# Minibinder variants against acetylglutamate kinase from Bacillales

Target, acetylglutamate kinase: MYTYWQSYYSPTHNPYGNFDLLTRNYRISKNENFLKGYMRSLWEQHVAWTRLAIISIIFDLPDVDATVGRLLQNATHMGLSLEPFYGENAVEKYSALIKDHLVLAADLVKAAKAGDQNAASSIEKKWYANADEITDFLHSINPYIDKEDFRKMFYEHLALTKAEALAILNKDYASGVKLYDKIEKEALEMADTITDAIVKQFPQVFQ

Starting minibinder: SEELRAYYEQQKKEDPEKLAAMKAELQALIEAGASEEAIEYSARQTEVFARFSGMFLRHVQREIDAQ

A model of the two together, with the target as the first chain:
């Protein structure tokens, strides 16, 4: 009566993790795998279109309105991701909060580019308050999203995004690229945090 | 892609069977006189699965249409 998992049951994990007794830890359902990929795709698009918008704003590119418009569609797409779990009211609330988040990010870049430090400071304060609202909302619909842990991740996201924009504005393009790698990793961690919390909340859906 | 379409066709076949099994489990809990909390939990899981299956199929259809 051997449960396969020999490397995953061991407390000392190798690169493949504890096997056998932890088979369910290394064998995720098709539904969980789909949701993980779906959420990761949304958060990947989130940070990719944010960087494209930052570049278009800083360099006055002719595509800025189209690029920002596409970035704002990300708010709608992220909101829709909640529909099966939390219903249409959650979709509308989350979409509005993410849209505000993206508008504030764009306005912050514009203020920084203009050298308007008072506007940039005021917008940044609102941007962090918006992150608190998003964190509080997500915790309110899913208690497995730890409020303090998620807020910390989101603050890091904001700090890295601001640093990316400043690197580009200061013509430090190599730093901007390195910061994007960190932003991408951090965004996928946020996506996974939300996915894992949803799976915890609805285990029968993901068996 | 071919992998996405294959996954779509597999879920389209399997999801109604899983939904039926979840509904049968819910019905069994009701007939057994399970607590209101257990019945509500099972009912919520069943409803969310039905919606999640719909979300998946709509997502895949949009990706297919974009090709």
């Amino acid at each position: 009566m051997y449960t396969y998992w020999q490397s995953y049951y061991s407390p000392t994990h190798n690169p493949y993790g504890n096997f056998d007794l932890l088979t369910r830890n290394y064998r995720i359902s098709k539904n969980e795998n789909f949701l993980k990929g779906y959420m990761r795709s949304l958060w990947e698009q989130h940070v990719a279109w944010t960087r494209l918008a930052i570049i278009s704003i800083i360099f006055d590119l002719p595509d800025v309105d189209a690029t920002v418009g596409r970035l704002l569609q990300n708010a709608t797409h992220m909101g829709l991701s909640l529909e099966p779990f939390y219903g249409e009211n959650a979709v509308e609330k989350y979409s509005a909060l993410i849209k505000d988040h993206l508008v504030l990010a764009a306005d912050l870049v514009k203020a920084a580019k203009a050298g308007d430090q008072n506007a940039a400071s005021s917008i940044e304060k609102k941007w962090y308050a918006n992150a608190d609202e998003i964190t509080d909302f997500l915790h309110s619909i899913n208690p497995y999203i730890d409020k303090e842990d998620f807020r910390k991740m989101f603050y890091e996201h904001l700090a890295l995004t601001k640093a990316e924009a400043l690197a580009i504005l200061n013509k430090d393009y190599a730093s901007g690229v390195k910061l994007y790698d960190k932003i991408e990793k951090e965004a996928l961690e946020m996506a996974d945090t939300i996915t894992d919390a949803i799976v915890k909340q609805f285990p029968q859906v993901f068996q | 892609s071919e992998e996405l379409r294959a996954y779509y066709e597999q879920q389209k076949k399997e999801d109604p069977e899983k939904l039926a099994a979840m509904k049968a489990e819910l019905q069994a809990l009701i007939e057994a006189g399970a607590s209101e909390e257990a019945i509500e939990y099972s009912a919520r899981q069943t409803e969310v699965f039905a919606r999640f299956s719909g979300m998946f199929l709509r997502h895949v259809q949009r990706e297919i249409d974009a090709q």

All structures and binding outcomes described here were predicted by computation, and none was measured.

## Helix 2 against the target's nonpolar patch

V48Y, in helix 2 of the binder, was predicted to be strongly deleterious relative to the starting design, which served as the initial reference. V48 had nestled against target F85, F202 and V205, whereas the tyrosine variant could not be placed on the target with confidence. A site suited to a small branched side chain probably had no room for a phenol ring.

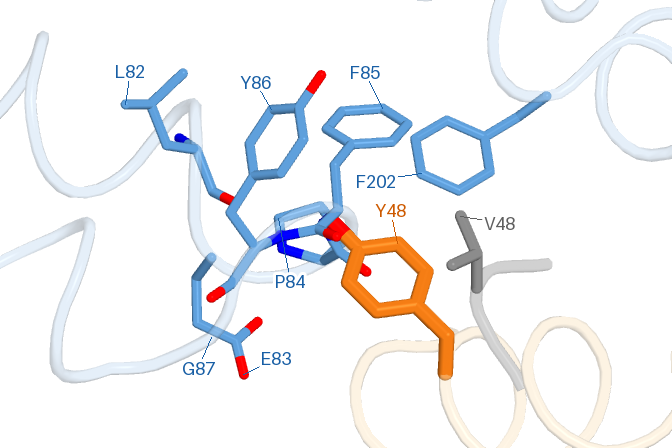
V48Y laid onto the reference pose, with the old side chain in gray, the new one in orange and target residues, including P84, F85 and F202, in blue. Dashes in these pictures mark polar contacts in a single prediction; a bond that most other predictions lack is treated as absent in the text.

M55I was predicted to be neutral and was not retained. Methionine and isoleucine both rested against target P84, so exchanging a flexible aliphatic side chain for a branched one appeared to offer nothing new at this helix 2 position.

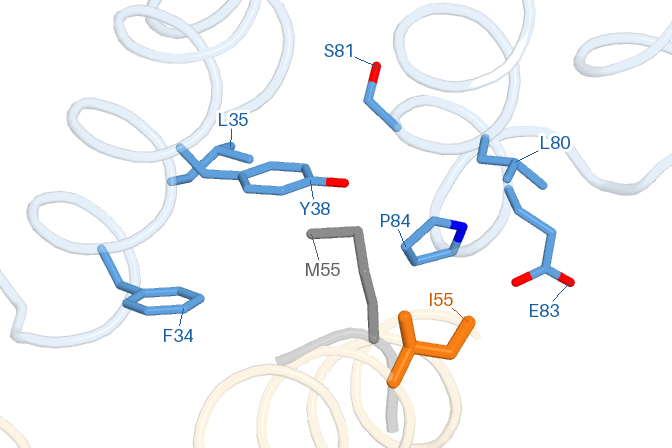
M55I with target F34, Y38, S81 and P84.

R44L left predicted binding essentially unchanged, and the reference stood. Leucine kept the arginine's contact with target F202 but could not make its hydrogen bond to the backbone of target F85. Binder R51 meanwhile gained a hydrogen bond to the backbone of target P84. Either the lost bond mattered little or the new one offset it.

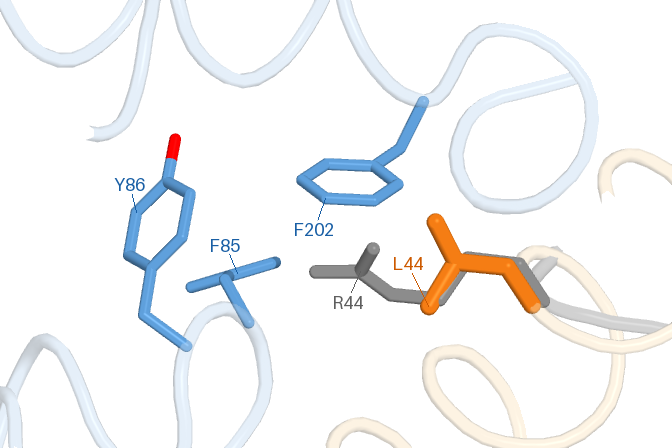
R44L beside target F85, Y86 and F202.

F49V produced a poorer predicted binder and was discarded. The phenylalanine had lain against target V205. Valine touched both Q204 and V205 of the target, while the salt bridge between binder E14 and target K30 disappeared. Despite its additional neighbor, the smaller side chain probably buried less nonpolar surface than the ring.

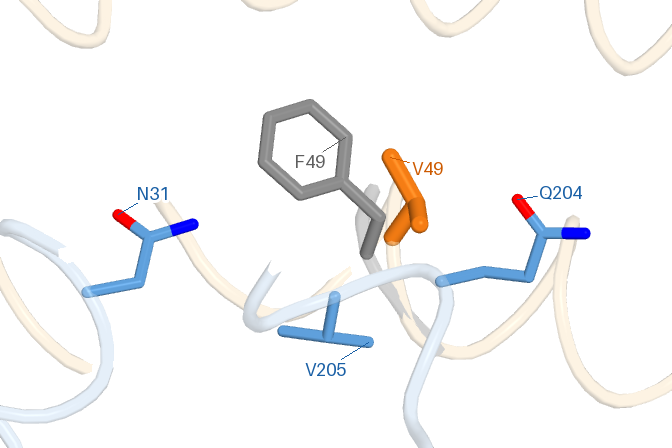
F49V with target N31, Q204 and V205.

M55F was predicted to strengthen binding, and this variant became the reference. Phenylalanine preserved the methionine's contact with target P84 and also reached target Y38. Because isoleucine had made no difference here, the gain seemed to depend on more than hydrophobicity, most plausibly on a flat ring broad enough to meet both the proline and the tyrosine.

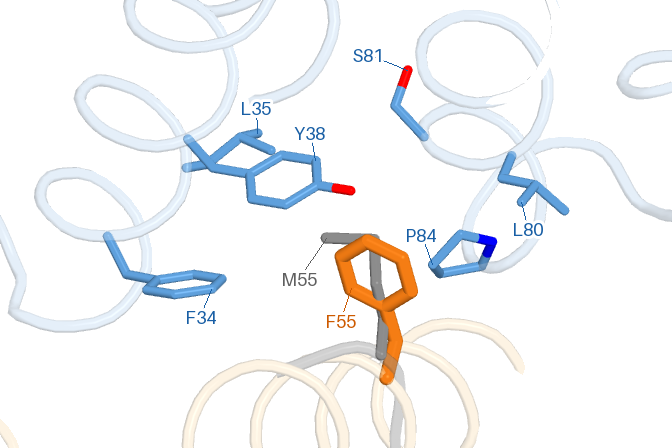
M55F among target F34, Y38, S81 and P84.

F49V, now made in the M55F background, underperformed in silico and was not kept. Valine again touched target Q204 and V205, where phenylalanine had contacted V205. This time binder K18 lost its hydrogen bond to the backbone of target V205, and binder F52 lost contact with target F206. The penalty thus recurred with different secondary losses, which pointed to removal of the ring as the common cause.

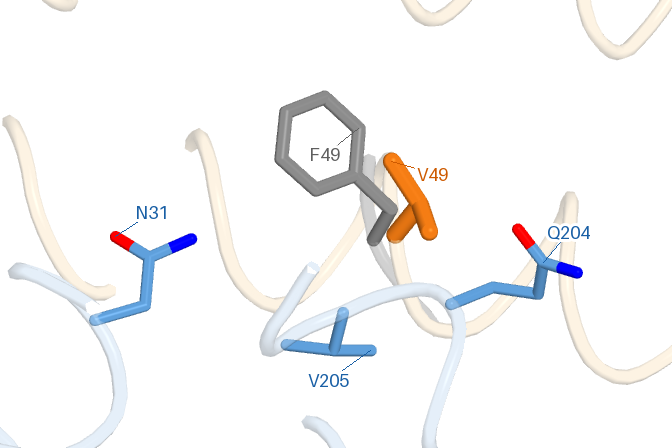
F49V in the M55F background, with target N31, Q204 and V205.

With V48M, the design was far less likely to bind, by the model, and valine stayed. Methionine still met target F85 and F202 but no longer contacted target V205. Taken with V48Y, this suggested a site that selected for compact shape, since even a flexible nonpolar side chain could not stand in for valine.

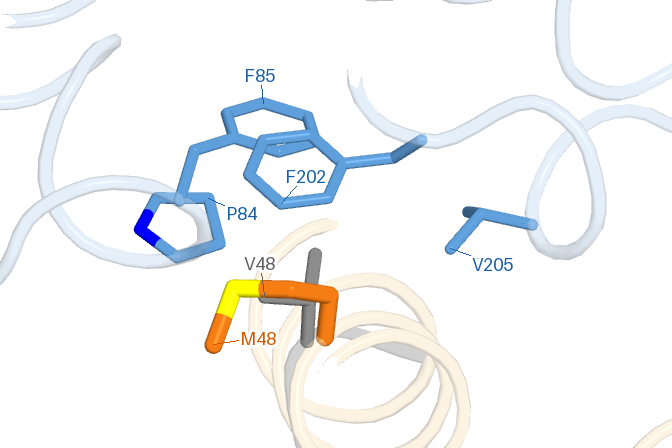
V48M with target P84, F85, F202 and V205.

## Polar positions on helices 1 and 2

K18V, in helix 1, was neutral in the prediction and was not adopted. The lysine had donated hydrogen bonds to the backbone of target Q204, V205 and Q207, which a valine side chain cannot do. The binder shifted, bringing V18 against target R24, while binder Q11 formed a hydrogen bond and binder D15 a salt bridge with target R27. These new interactions may have compensated for those lost.

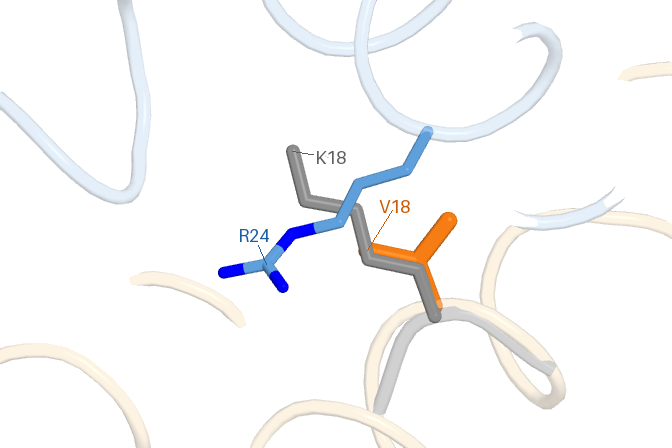
K18V near target R24, with the previous binder laid onto the new pose.

R51V, in helix 2, was predicted to weaken binding sharply and was rejected. In the reference, R51 lay against target P84 and hydrogen-bonded to the backbone of target E83 and P84. Valine kept only the nonpolar contact. Binder R44 regained its bond to the backbone of target F85, but this apparently could not replace the polar anchoring at position 51.

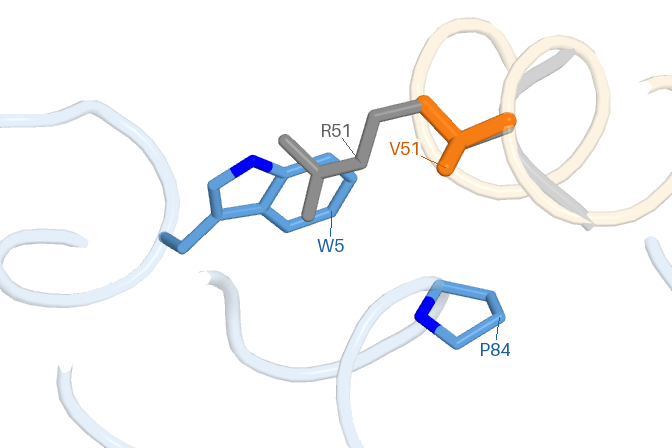
R51V with target W5 and P84, the previous binder laid onto the new pose.

Y41N performed about as well as the reference in silico and was not carried forward. This helix 2 tyrosine had only grazed target P203 and Q204, and asparagine made similarly faint contact with Q204, consistent with a peripheral position. Binder E14 and D15 gained salt bridges to target R27, although binder K18 also brought its positive charge near that arginine, perhaps cancelling any benefit.

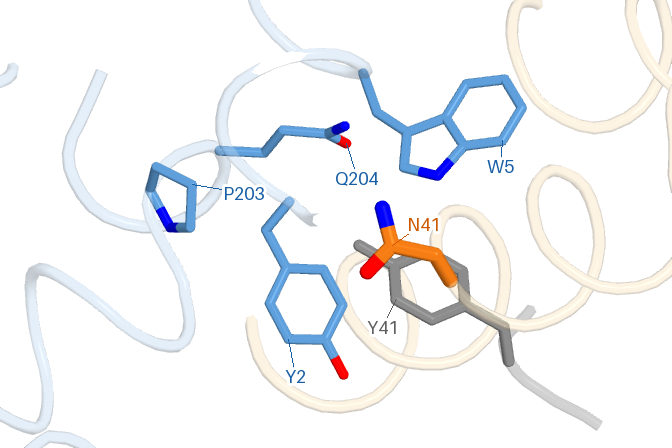
Y41N with target Y2, W5, P203 and Q204.

R51I gave a much poorer predicted binder, so arginine remained. Isoleucine touched target P84 without the hydrogen bonds to the E83 and P84 backbone, and the binder moved on the target. Both branched replacements had therefore preserved the proline contact and still fared badly, implying that the reach and hydrogen-bond donors of arginine were what counted.

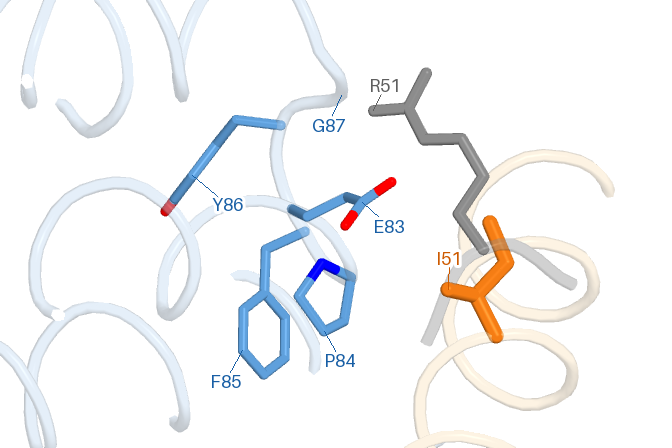
R51I alongside target E83, P84, F85, Y86 and G87.

## Helix 2 facing target F34 and the Q201–F206 segment

F52D was predicted to be highly deleterious and was dropped. F52 had sat at the center of the interface, among target N31, F34, F85, V205 and F206, and the aspartate variant yielded no reliable arrangement of the complex. The mutation removed a large ring and put a carboxylate in mostly nonpolar surroundings, where the cost of shedding its water would probably go unrepaid.

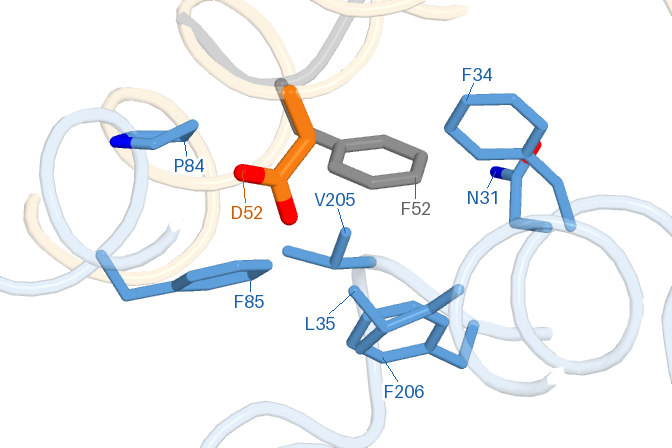
F52D laid onto the reference pose, with target N31, F34, F85, V205 and F206.

Q45F made binding far less likely, by the model, and the reference was unchanged. The glutamine had hydrogen-bonded to the backbone of target Q201 and Q204 while resting against target F202 and Q204. With phenylalanine, no trustworthy binding mode emerged. The ring could not reproduce the amide's hydrogen bonds and may also have been too bulky.

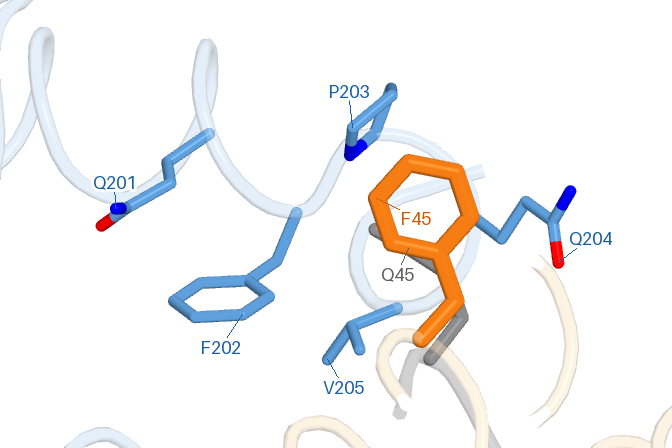
Q45F laid onto the reference pose, beside target Q201 through V205.

Q45W underperformed the reference by a wide margin in silico and was set aside. Of the glutamine's interactions, tryptophan retained only the packing against target Q204. Binder K18 also lost its hydrogen bonds to the backbone of target V205 and Q207. Although tryptophan carries a donor of its own, both aromatic variants suggested that this stretch of backbone was better served by a slim, well-placed amide.

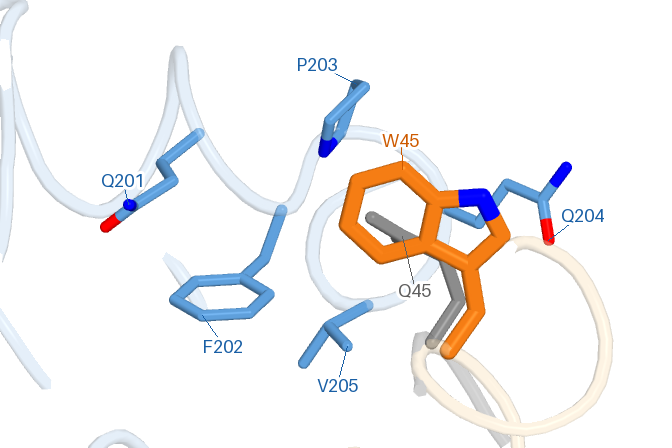
Q45W beside target Q201, F202, P203, Q204 and V205.

F56Q was predicted to be beneficial, making M55F+F56Q the reference. Both phenylalanine and glutamine lay against target F34, so the contacts did not explain the gain. One possibility was that a partly exposed position suited a side chain able to touch the target ring while leaving a polar tip in water.

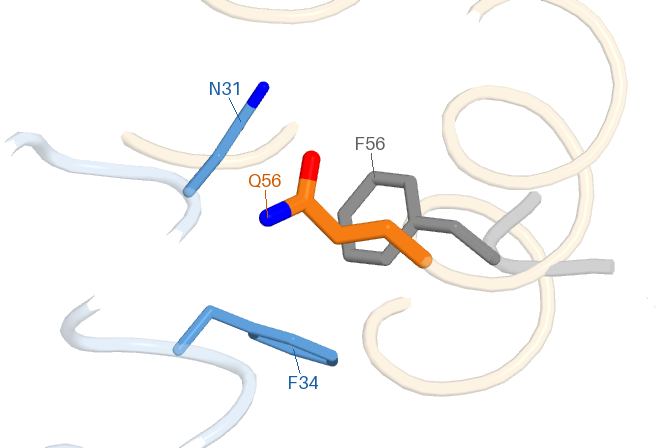
F56Q with target N31 and F34.

R44K had no appreciable effect on predicted binding and was not retained. Lysine contacted target F202, as arginine did in the reference. Elsewhere, binder E14 and D15 formed salt bridges with target R27, and binder K18 lost its bond to the backbone of target V205. Arginine, leucine and lysine all offer aliphatic carbons to the target's F202, which may be why charge seemed unimportant here.

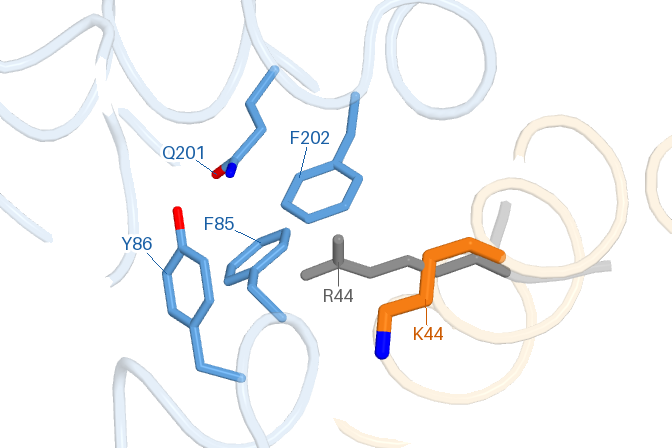
R44K with target F85, Y86, Q201 and F202.

## Helix 1 beside target K30

Q11V outperformed the reference in silico and was carried forward. Glutamine had only brushed target K30 and N31, and valine remained at the fringe of K30. Binder D15 gained a salt bridge to target K30, while binder Q10 lost its hydrogen bond to that lysine. Target V205 also lost its backbone hydrogen bond from binder K18 and its contact with binder F52. These mixed changes offered no clear explanation, and the benefit may have been indirect, arising from how helix 1 settled against the target.

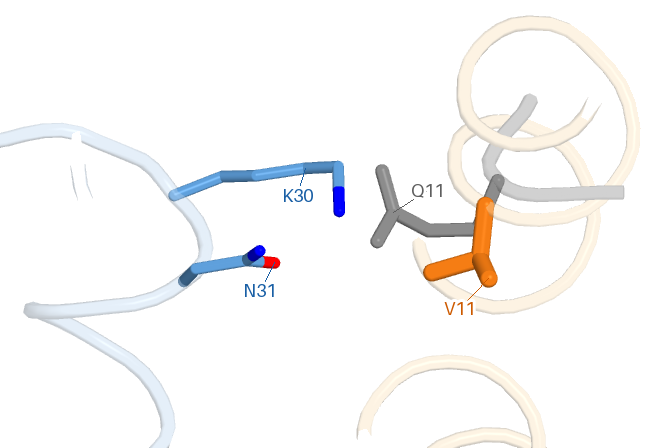
Q11V with target K30 and N31.

## The complete interface

The highest-ranked design in the series was Q11V+M55F+F56Q, a far better predicted binder than the starting design.

Final minibinder: SEELRAYYEQVKKEDPEKLAAMKAELQALIEAGASEEAIEYSARQTEVFARFSGFQLRHVQREIDAQ

Its interface was modelled with confidence. Binder F55 lay among target F34, Y38, S81 and P84, and binder Q56 hydrogen-bonded to target N31 while touching target F34. Binder R51 engaged target E83 through both a backbone hydrogen bond and a salt bridge. On helix 1, Y7, Q10 and D15 converged on target K30.

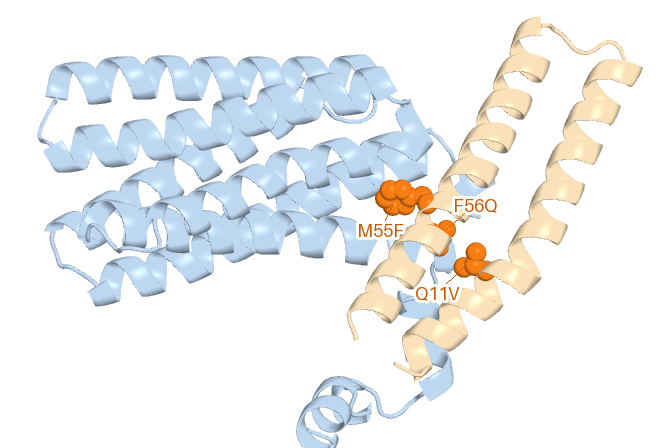
The whole final complex, with the target in pale blue, the binder in pale orange and the side chains changed by Q11V+M55F+F56Q as orange spheres.

## What the target surface favors

The predictions favored a binder whose helix 2 carried the interface, with nonpolar side chains matched in shape to the target. Binder position 48 called for a compact valine against target F85, F202 and V205. Phenylalanine was preferred at binder position 52, between target F34 and F85, at position 49, over target V205, and at position 55, spanning target Y38 and P84. On either side of this core, the model favored hydrogen-bond donors that reached the target backbone: glutamine at binder position 45 for target Q201 and Q204, and arginine at binder position 51 for the target's E83–P84 segment.

Toward the edges, glutamine was preferred to phenylalanine at binder position 56, and valine to glutamine at position 11, for less certain reasons. Binder positions 18, 41 and 44 tolerated the mutations tried, and variants that gained salt bridges to target R27 showed no net predicted advantage. The changes to avoid, by the model, were enlarging position 48, shrinking position 49, placing a short acidic side chain at position 52, and trading the hydrogen bonds of position 45 or 51 for hydrophobic contact.